# A nanobody against the phage terminase small subunit

An arginine sits on one of the helices of this binding site, offering a charged tip for salt bridges and a long stem for nonpolar side chains to lean against. It belongs to the target, the phage terminase small subunit from Enterobacteriaceae, and the binder is a 113-residue nanobody. Every structure and binding outcome here is a computer prediction, not a measurement.

Target sequence: MMVTPAKRWQREQQALRKLREGKQMSGTAQDRRAAEFDLELDRRSLSEAGESHALRAEIKRDKLLPKWLPQVRRYLDAGEVYPYPPLVWCAIWLFDVGDFDAGIDYALKAIEQQQPMPENFASSMGAFVADTVREWAEGEYAAGRSVEPYFSRVFQLVTESWRLHEEITAKYYKLAAQLALRGEDGLQAKPTAFSNLDQLERAQELLQKASSTSKKAGVGTLLDKVTARIRALSRE

Starting nanobody: EVQLVESGGGVVQPGGSLRLSCVASRIIVEYMPMAWYRQTPGNQRDWLATIYGGDITEYADSVKGRFTVSRDNAKNTVYLQMNSLRPEDTALYYCRDYFLGYWGQGTLVTVSS

In silico complex, binder last:
Amino acid sequence: MMVTPAKRWQREQQALRKLREGKQMSGTAQDRRAAEFDLELDRRSLSEAGESHALRAEIKRDKLLPKWLPQVRRYLDAGEVYPYPPLVWCAIWLFDVGDFDAGIDYALKAIEQQQPMPENFASSMGAFVADTVREWAEGEYAAGRSVEPYFSRVFQLVTESWRLHEEITAKYYKLAAQLALRGEDGLQAKPTAFSNLDQLERAQELLQKASSTSKKAGVGTLLDKVTARIRALSRE
Amino acid sequence: EVQLVESGGGVVQPGGSLRLSCVASRIIVEYMPMAWYRQTPGNQRDWLATIYGGDITEYADSVKGRFTVSRDNAKNTVYLQMNSLRPEDTALYYCRDYFLGYWGQGTLVTVSS
Repeated sequence: MMVTPAKRWQREQQALRKLREGKQMSGTAQDRRAAEFDLELDRRSLSEAGESHALRAEIKRDKLLPKWLPQVRRYLDAGEVYPYPPLVWCAIWLFDVGDFDAGIDYALKAIEQQQPMPENFASSMGAFVADTVREWAEGEYAAGRSVEPYFSRVFQLVTESWRLHEEITAKYYKLAAQLALRGEDGLQAKPTAFSNLDQLERAQELLQKASSTSKKAGVGTLLDKVTARIRALSRE
Repeated sequence: EVQLVESGGGVVQPGGSLRLSCVASRIIVEYMPMAWYRQTPGNQRDWLATIYGGDITEYADSVKGRFTVSRDNAKNTVYLQMNSLRPEDTALYYCRDYFLGYWGQGTLVTVSS
């Protein structure tokens, strides 16, 4: 069956109108191209709007996510799986604006559907989520604030569900060990500040797991200090 | 080794209440996430609730509003308060170490009509 250039263009314009009216889209070639085209216009507009991370985050939060999330939800509700870049970009943008609840939820849906990452991303969606949440959690840990529930949710995914590079996984065990070694004020402290053997042995076990998972975990000194503290407390 | 010992199970009438306890060793429950699961014969273990470090809690929809997870840091113990119990809540109940995945041996709850 032959489709003329003019007939194809007409179908694409109709699909774009359907998309912008918020109607149900499908995996047809014209519907997919309409979504990809409109998304690329928005991404280009975002790239050209400014250099500030704060300004870009504002545009994502106030314009792009309100526009695209309803369409992504309709796509997910319809149940048909096809390459759908708006799902992937909304997941990324949700992390960029700090909405980790929704970000993890949409990232998991993208992973389940095996959606491809954008061509300029070197990492998988799982690796992106893991690195993003870990970097956030390290900042909260250093400030003495809670890393929950997001660190623990992604920890379970990283250690039990995802097959990520071993260095990523080891860094999650490392941070879990550091969290076990928090003082009463929620701040980090040297191993010599702790006298509870159960606490120290828990941290040791997590550090040993990090080390056995990757030599690049960077836990050797901390593990040695924890081990030495345990030995000192065990002497009579 | 981490040891988790559940207790507080028993037989209760529908609508009744029970409080389960999980005493931990080698885990400081104040700082580490702990979870409750249950298992009926022939089925996988179902997640019920998690208490994260701090005061953050999370619940499965099937128990939200009826079950409450809490902890007593002085006793290094995590609790599951179960209210408005139903016959379908009959199960073996486990606590779990969140990061390394250790399980307790379980405590049996029977809700008999």

Residues are numbered sequentially along each chain, without an antibody numbering scheme. The arginine is the target's R202, contacted at the start by the binder's I27, D97 and L100. Nearby, binder F99 rests in a largely nonpolar patch formed by target F151, S152, F155 and A176.

Each round mutates the binder and compares the result with the parent, the top-ranked design up to that point.

## Round 1: I28→W + Y102→W

I28→W + Y102→W is predicted to be deleterious. In CDR1, I28 lies against target Q199, whereas W28 only grazes N196. In CDR3, Y102 rests on target E205 and hydrogen-bonds to it, while W102 merely brushes E205 and R202. The larger rings seem to give up established contacts for little return, and the starting design remains the parent.

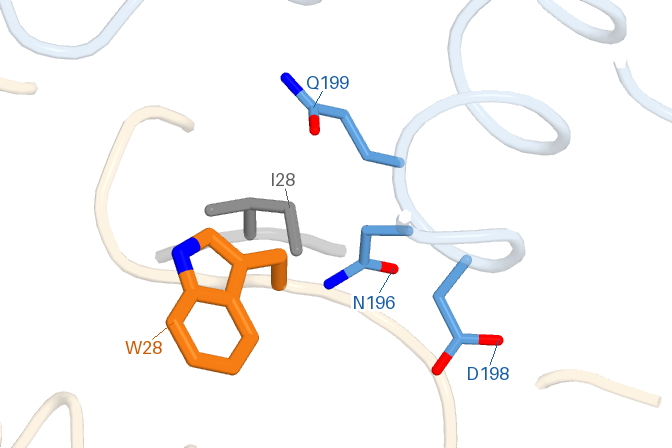
I28→W near target N196, D198 and Q199, with the old side chain in gray, the new one in orange and target residues in blue. Dashes in these pictures mark polar contacts in a single prediction; the description keeps to bonds found in a majority of the models.

## Round 2: I27→E + I56→R

With I27→E + I56→R, computed binding goes down. E27 leaves target R202 and makes a backbone hydrogen bond to D198, which puts two acids close together. In CDR2, R56 gives up the isoleucine's contacts with target E148 and P149 and ends up near another positive charge, R182. The nanobody also repositions. Repulsion at either site could be responsible, and both mutations are dropped.

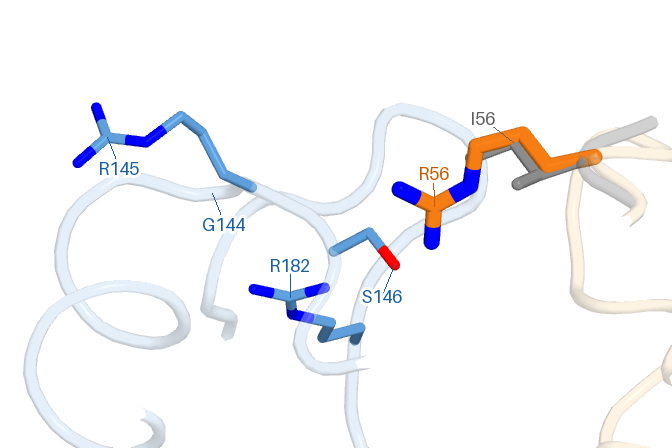
I56→R near target G144, R145, S146 and R182, with the old binder overlaid on the new pose.

## Round 3: Y52→L + F99→D

Y52→L + F99→D ranks far worse, and the prediction cannot place the nanobody reliably. In the parent, Y52 of CDR2 covers target E148, P149 and S152, while F99 of CDR3 occupies the patch by F151 and F155. Burying a charged aspartate there would be costly, making it the likelier culprit, though it is not tested alone. The parent stands.

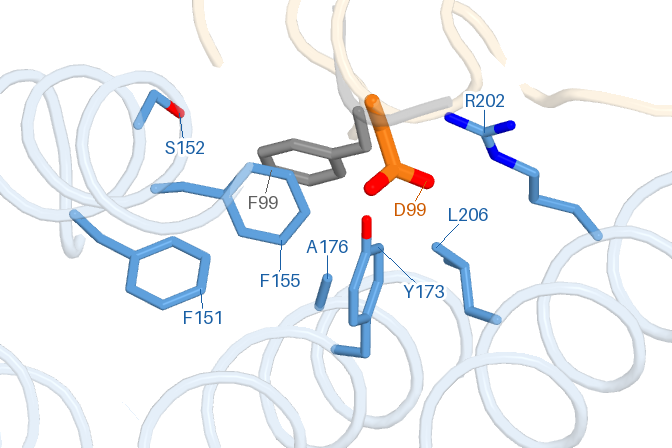
F99→D overlaid on the parent's pose, among target residues including F151, F155 and A176.

## Round 4: I27→L + G53→P

I27→L + G53→P is expected to help. L27 keeps the isoleucine's contact with target R202. In CDR2, P53 settles against target E148, which the glycine hardly reached. Proline adds nonpolar surface and may stiffen the loop, but the two mutations cannot be credited separately. Both go into the new parent.

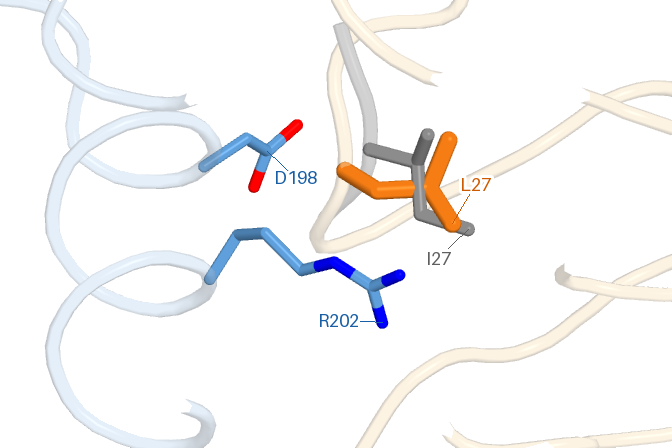
I27→L beside target D198 and R202.

## Round 5: L27→W + D97→Q

Predicted binding is weaker with L27→W + D97→Q. W27 spreads over target D198 and Q199 as well as R202, but the uncharged Q97 in CDR3 loses the salt bridge to R202 and finds no consistent partner. Binder I28, M32 and P53 also lose contacts, so the bulky ring may be gaining surface at the expense of the overall fit. Neither mutation is kept.

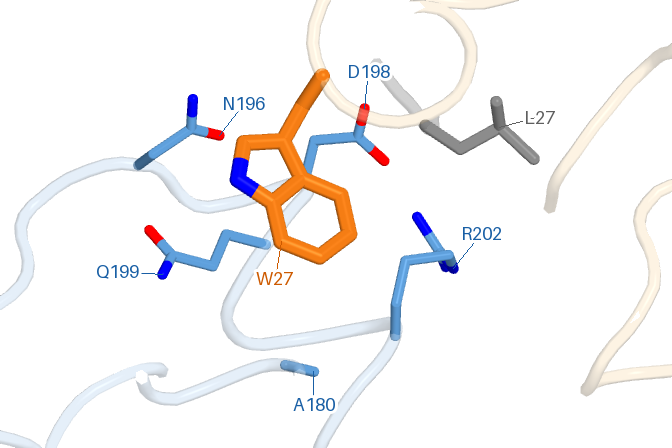
L27→W near target D198, Q199 and R202, with the old binder overlaid on the new pose.

## Round 6: Y52→A + E58→V

Y52→A + E58→V is predicted to be neutral. A52 retains only target E148 from the tyrosine's contacts. V58, also in CDR2, swaps a salt bridge with target R153 for nonpolar contact with R153 and P149. Neither the ring nor the charge appears essential in this combination, though new contacts elsewhere may compensate. The parent is unchanged.

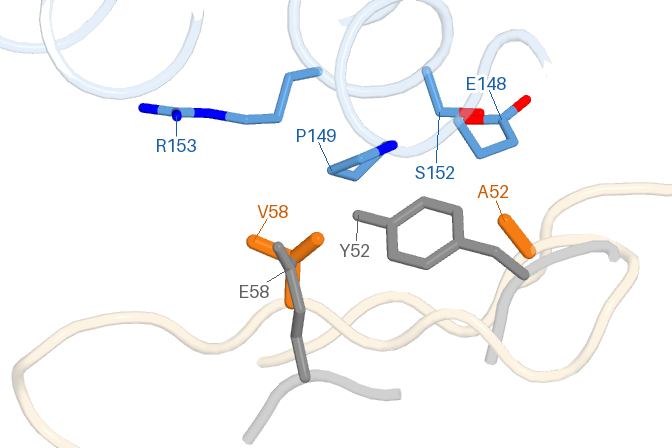
Y52→A + E58→V facing target E148, P149, S152 and R153.

## Round 7: M32→Y + Y52→A

Computed binding goes up with M32→Y + Y52→A. In CDR1, M32 touches target A180 and R202, while Y32 rests on R202 alone, where a flat ring suits the arginine's side chain. A52 again keeps only E148. Around them, binder V2 reaches R202 and R26 gains a salt bridge to D198, although the D97–R202 salt bridge is lost.

Y52→A also appeared in the neutral round 6, which points toward Y32 without isolating it. This pair becomes the parent.

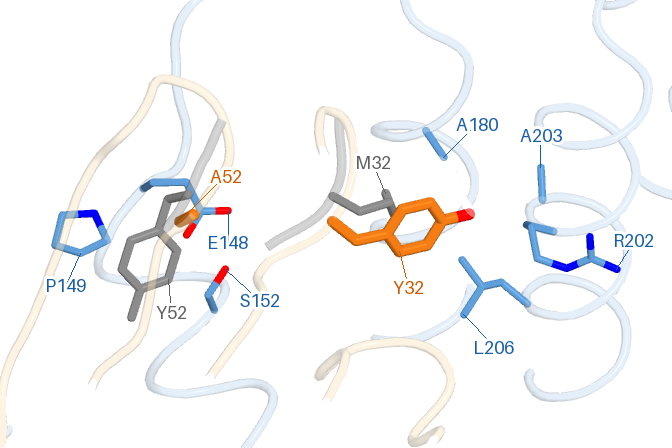
M32→Y + Y52→A with target residues including E148, P149, A180 and R202.

## Round 8: Y32→N + E58→G

Y32→N + E58→G is predicted to be strongly deleterious. N32 still touches target R202 and even hydrogen-bonds to it, but offers much less surface than a ring. G58 abandons both P149 and the R153 salt bridge. Valine also lacked that bridge in a neutral round, so lost side-chain bulk at one or both positions is a more plausible cause than lost charge. Y32 and E58 stay.

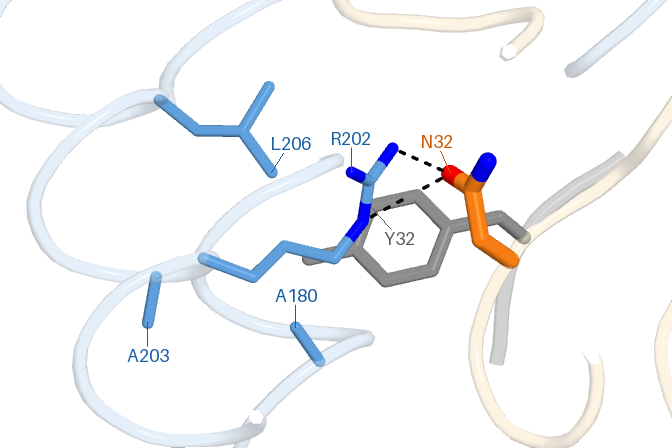
Y32→N near target A180, R202, A203 and L206.

## Round 9: L27→I + A52→Y

L27→I + A52→Y, which restores two starting residues, ranks worse. I27 sits more closely against target R202 than L27 does in this parent, Y52 regains P149 and S152, and the D97 salt bridge returns. Against those gains, binder V2 and R26 lose contacts with R202. The contacts do not clearly explain the result, and the parent carries on.

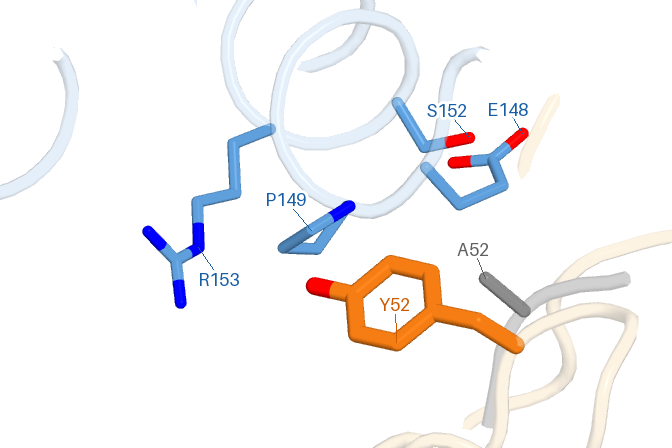
A52→Y against target E148, P149, S152 and R153.

## Round 10: Y98→L + F99→W

Y98→L + F99→W, two neighbors in CDR3, is predicted to be beneficial. L98 stays against target Q156 without the tyrosine's hydrogen bond. W99 keeps F151, F155, A176 and L206, extends to L179 and hydrogen-bonds to S152. Tryptophan seems well matched to a nonpolar pocket with a serine at its edge.

Framework Y37 also gains a hydrogen bond to target E160. Both mutations are carried forward, with the credit shared.

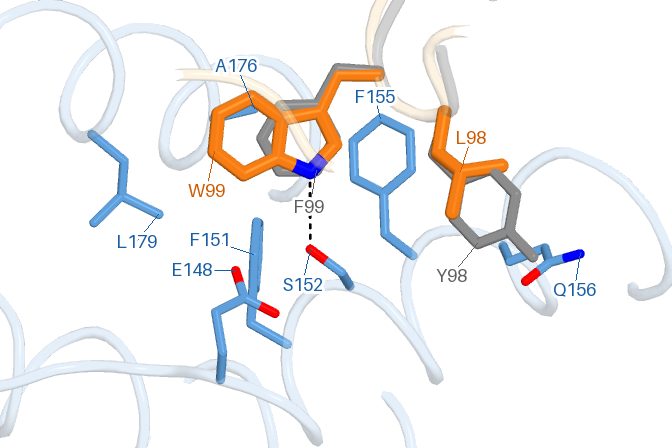
Y98→L + F99→W among target residues including F151, S152, F155, Q156 and L179.

## Round 11: A52→Y + L100→N

Computed binding drops sharply with A52→Y + L100→N, and no dependable binding orientation emerges. In the parent, A52 touches target E148, while L100 of CDR3 nestles between L206 and the stems of R202, E205 and K209. Earlier designs dock with Y52, so suspicion falls on the polar asparagine in a spot suited to a hydrocarbon. The pair is discarded.

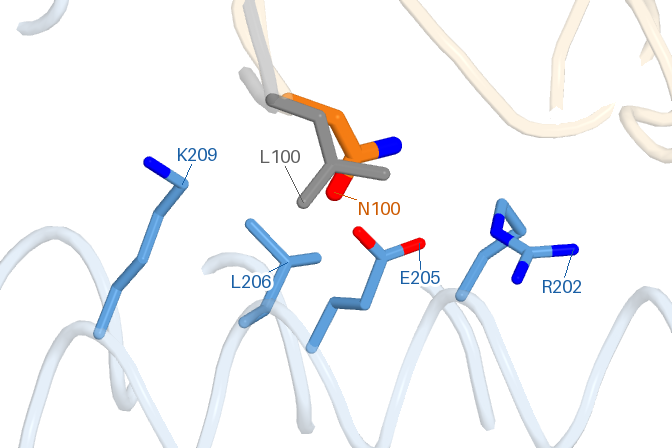
L100→N overlaid on the parent's pose, beside target R202, E205, L206 and K209.

## Round 12: A52→Y + W99→F

A52→Y + W99→F ranks about level with the parent. Y52 recovers target P149 and S152. F99 holds the core of the pocket but loses L179, L206 and the hydrogen bond to S152. Gains and losses may cancel, or both swaps may matter little. Either way, Y52 is tolerated here, which strengthens the case against N100 in round 11. The parent keeps A52 and W99.

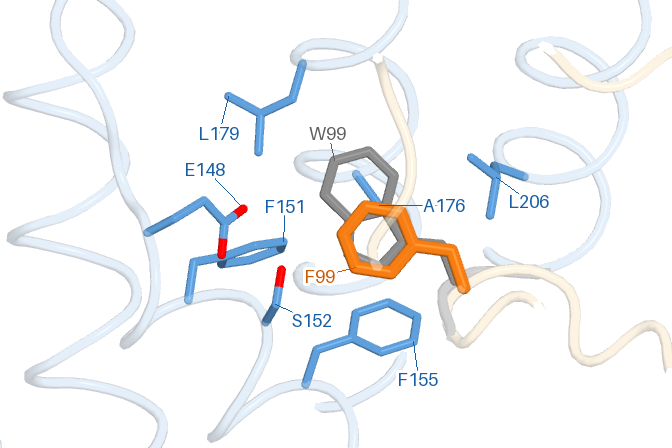
W99→F among target residues including F151, S152, F155, A176, L179 and L206.

## Round 13: L98→N + L100→I

Predicted binding is essentially unchanged by L98→N + L100→I. N98 replaces nonpolar contact with a hydrogen bond to target Q156, a natural pairing of two amides. I100 keeps R202 and L206 while losing E205 and K209, suggesting that hydrophobic character matters more here than exact shape. Both leucines are retained.

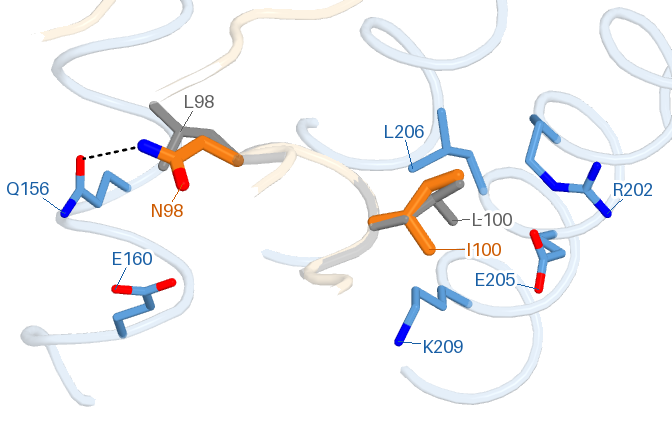
L98→N + L100→I with target residues including Q156, R202 and L206.

## Round 14: L27→F + L98→V

L27→F + L98→V is expected to hurt. F27 only skims target R202, where the leucine sat against it, and binder V2, R26 and I28 lose contacts too. V98 still touches target Q156. The losses cluster around CDR1, hinting that the ring at 27 is the problem, and the parent is kept.

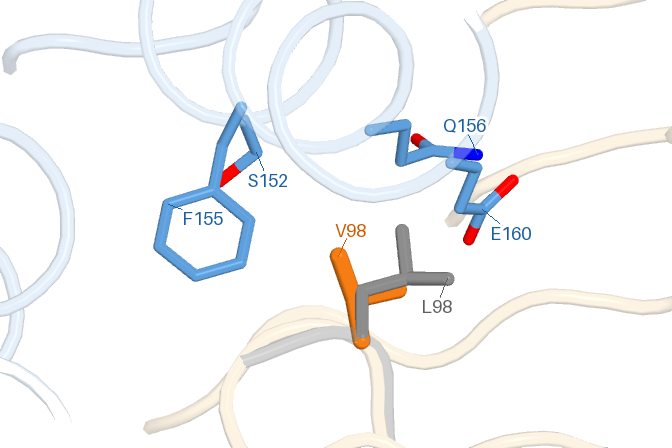
L98→V near target S152, F155, Q156 and E160.

## The final design

The best design is the one from round 10, carrying I27→L + M32→Y + Y52→A + G53→P + Y98→L + F99→W. It ranks far better than the start, and its interface is predicted with confidence.

Final nanobody: EVQLVESGGGVVQPGGSLRLSCVASRLIVEYYPMAWYRQTPGNQRDWLATIAPGDITEYADSVKGRFTVSRDNAKNTVYLQMNSLRPEDTALYYCRDLWLGYWGQGTLVTVSS

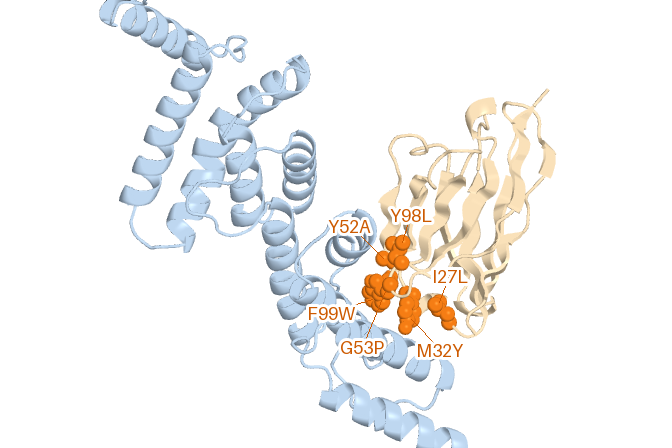
The final complex, with the target in pale blue, the binder in pale orange and side chains that differ from the start as orange spheres.

## What this target wants

The predictions favor a nonpolar core in CDR3. Binder position 99 does well with tryptophan or phenylalanine against target F151, F155 and A176, and position 100 with leucine or isoleucine beside L206. Around target R202, they favor tyrosine at 32 and leucine at 27. In CDR2, proline at 53 and isoleucine at 56 rest against target E148, while position 52 can accommodate alanine or tyrosine, depending on its partners.

Polar contacts surround this core in the final model: binder R26 with D198 and E201, R96 with E160, E58 with R153 and Y102 with E205. Position 98 can meet target Q156 with either a nonpolar side chain or a hydrogen bond.

The predictions disfavor aspartate at 99, asparagine at 100, large rings at 27 or 28, shrinking 32 and 58 together, and charges that land beside matching ones on target D198 or R182. All of these preferences are inferred from paired mutations, so they are firmer for the combinations than for any single residue.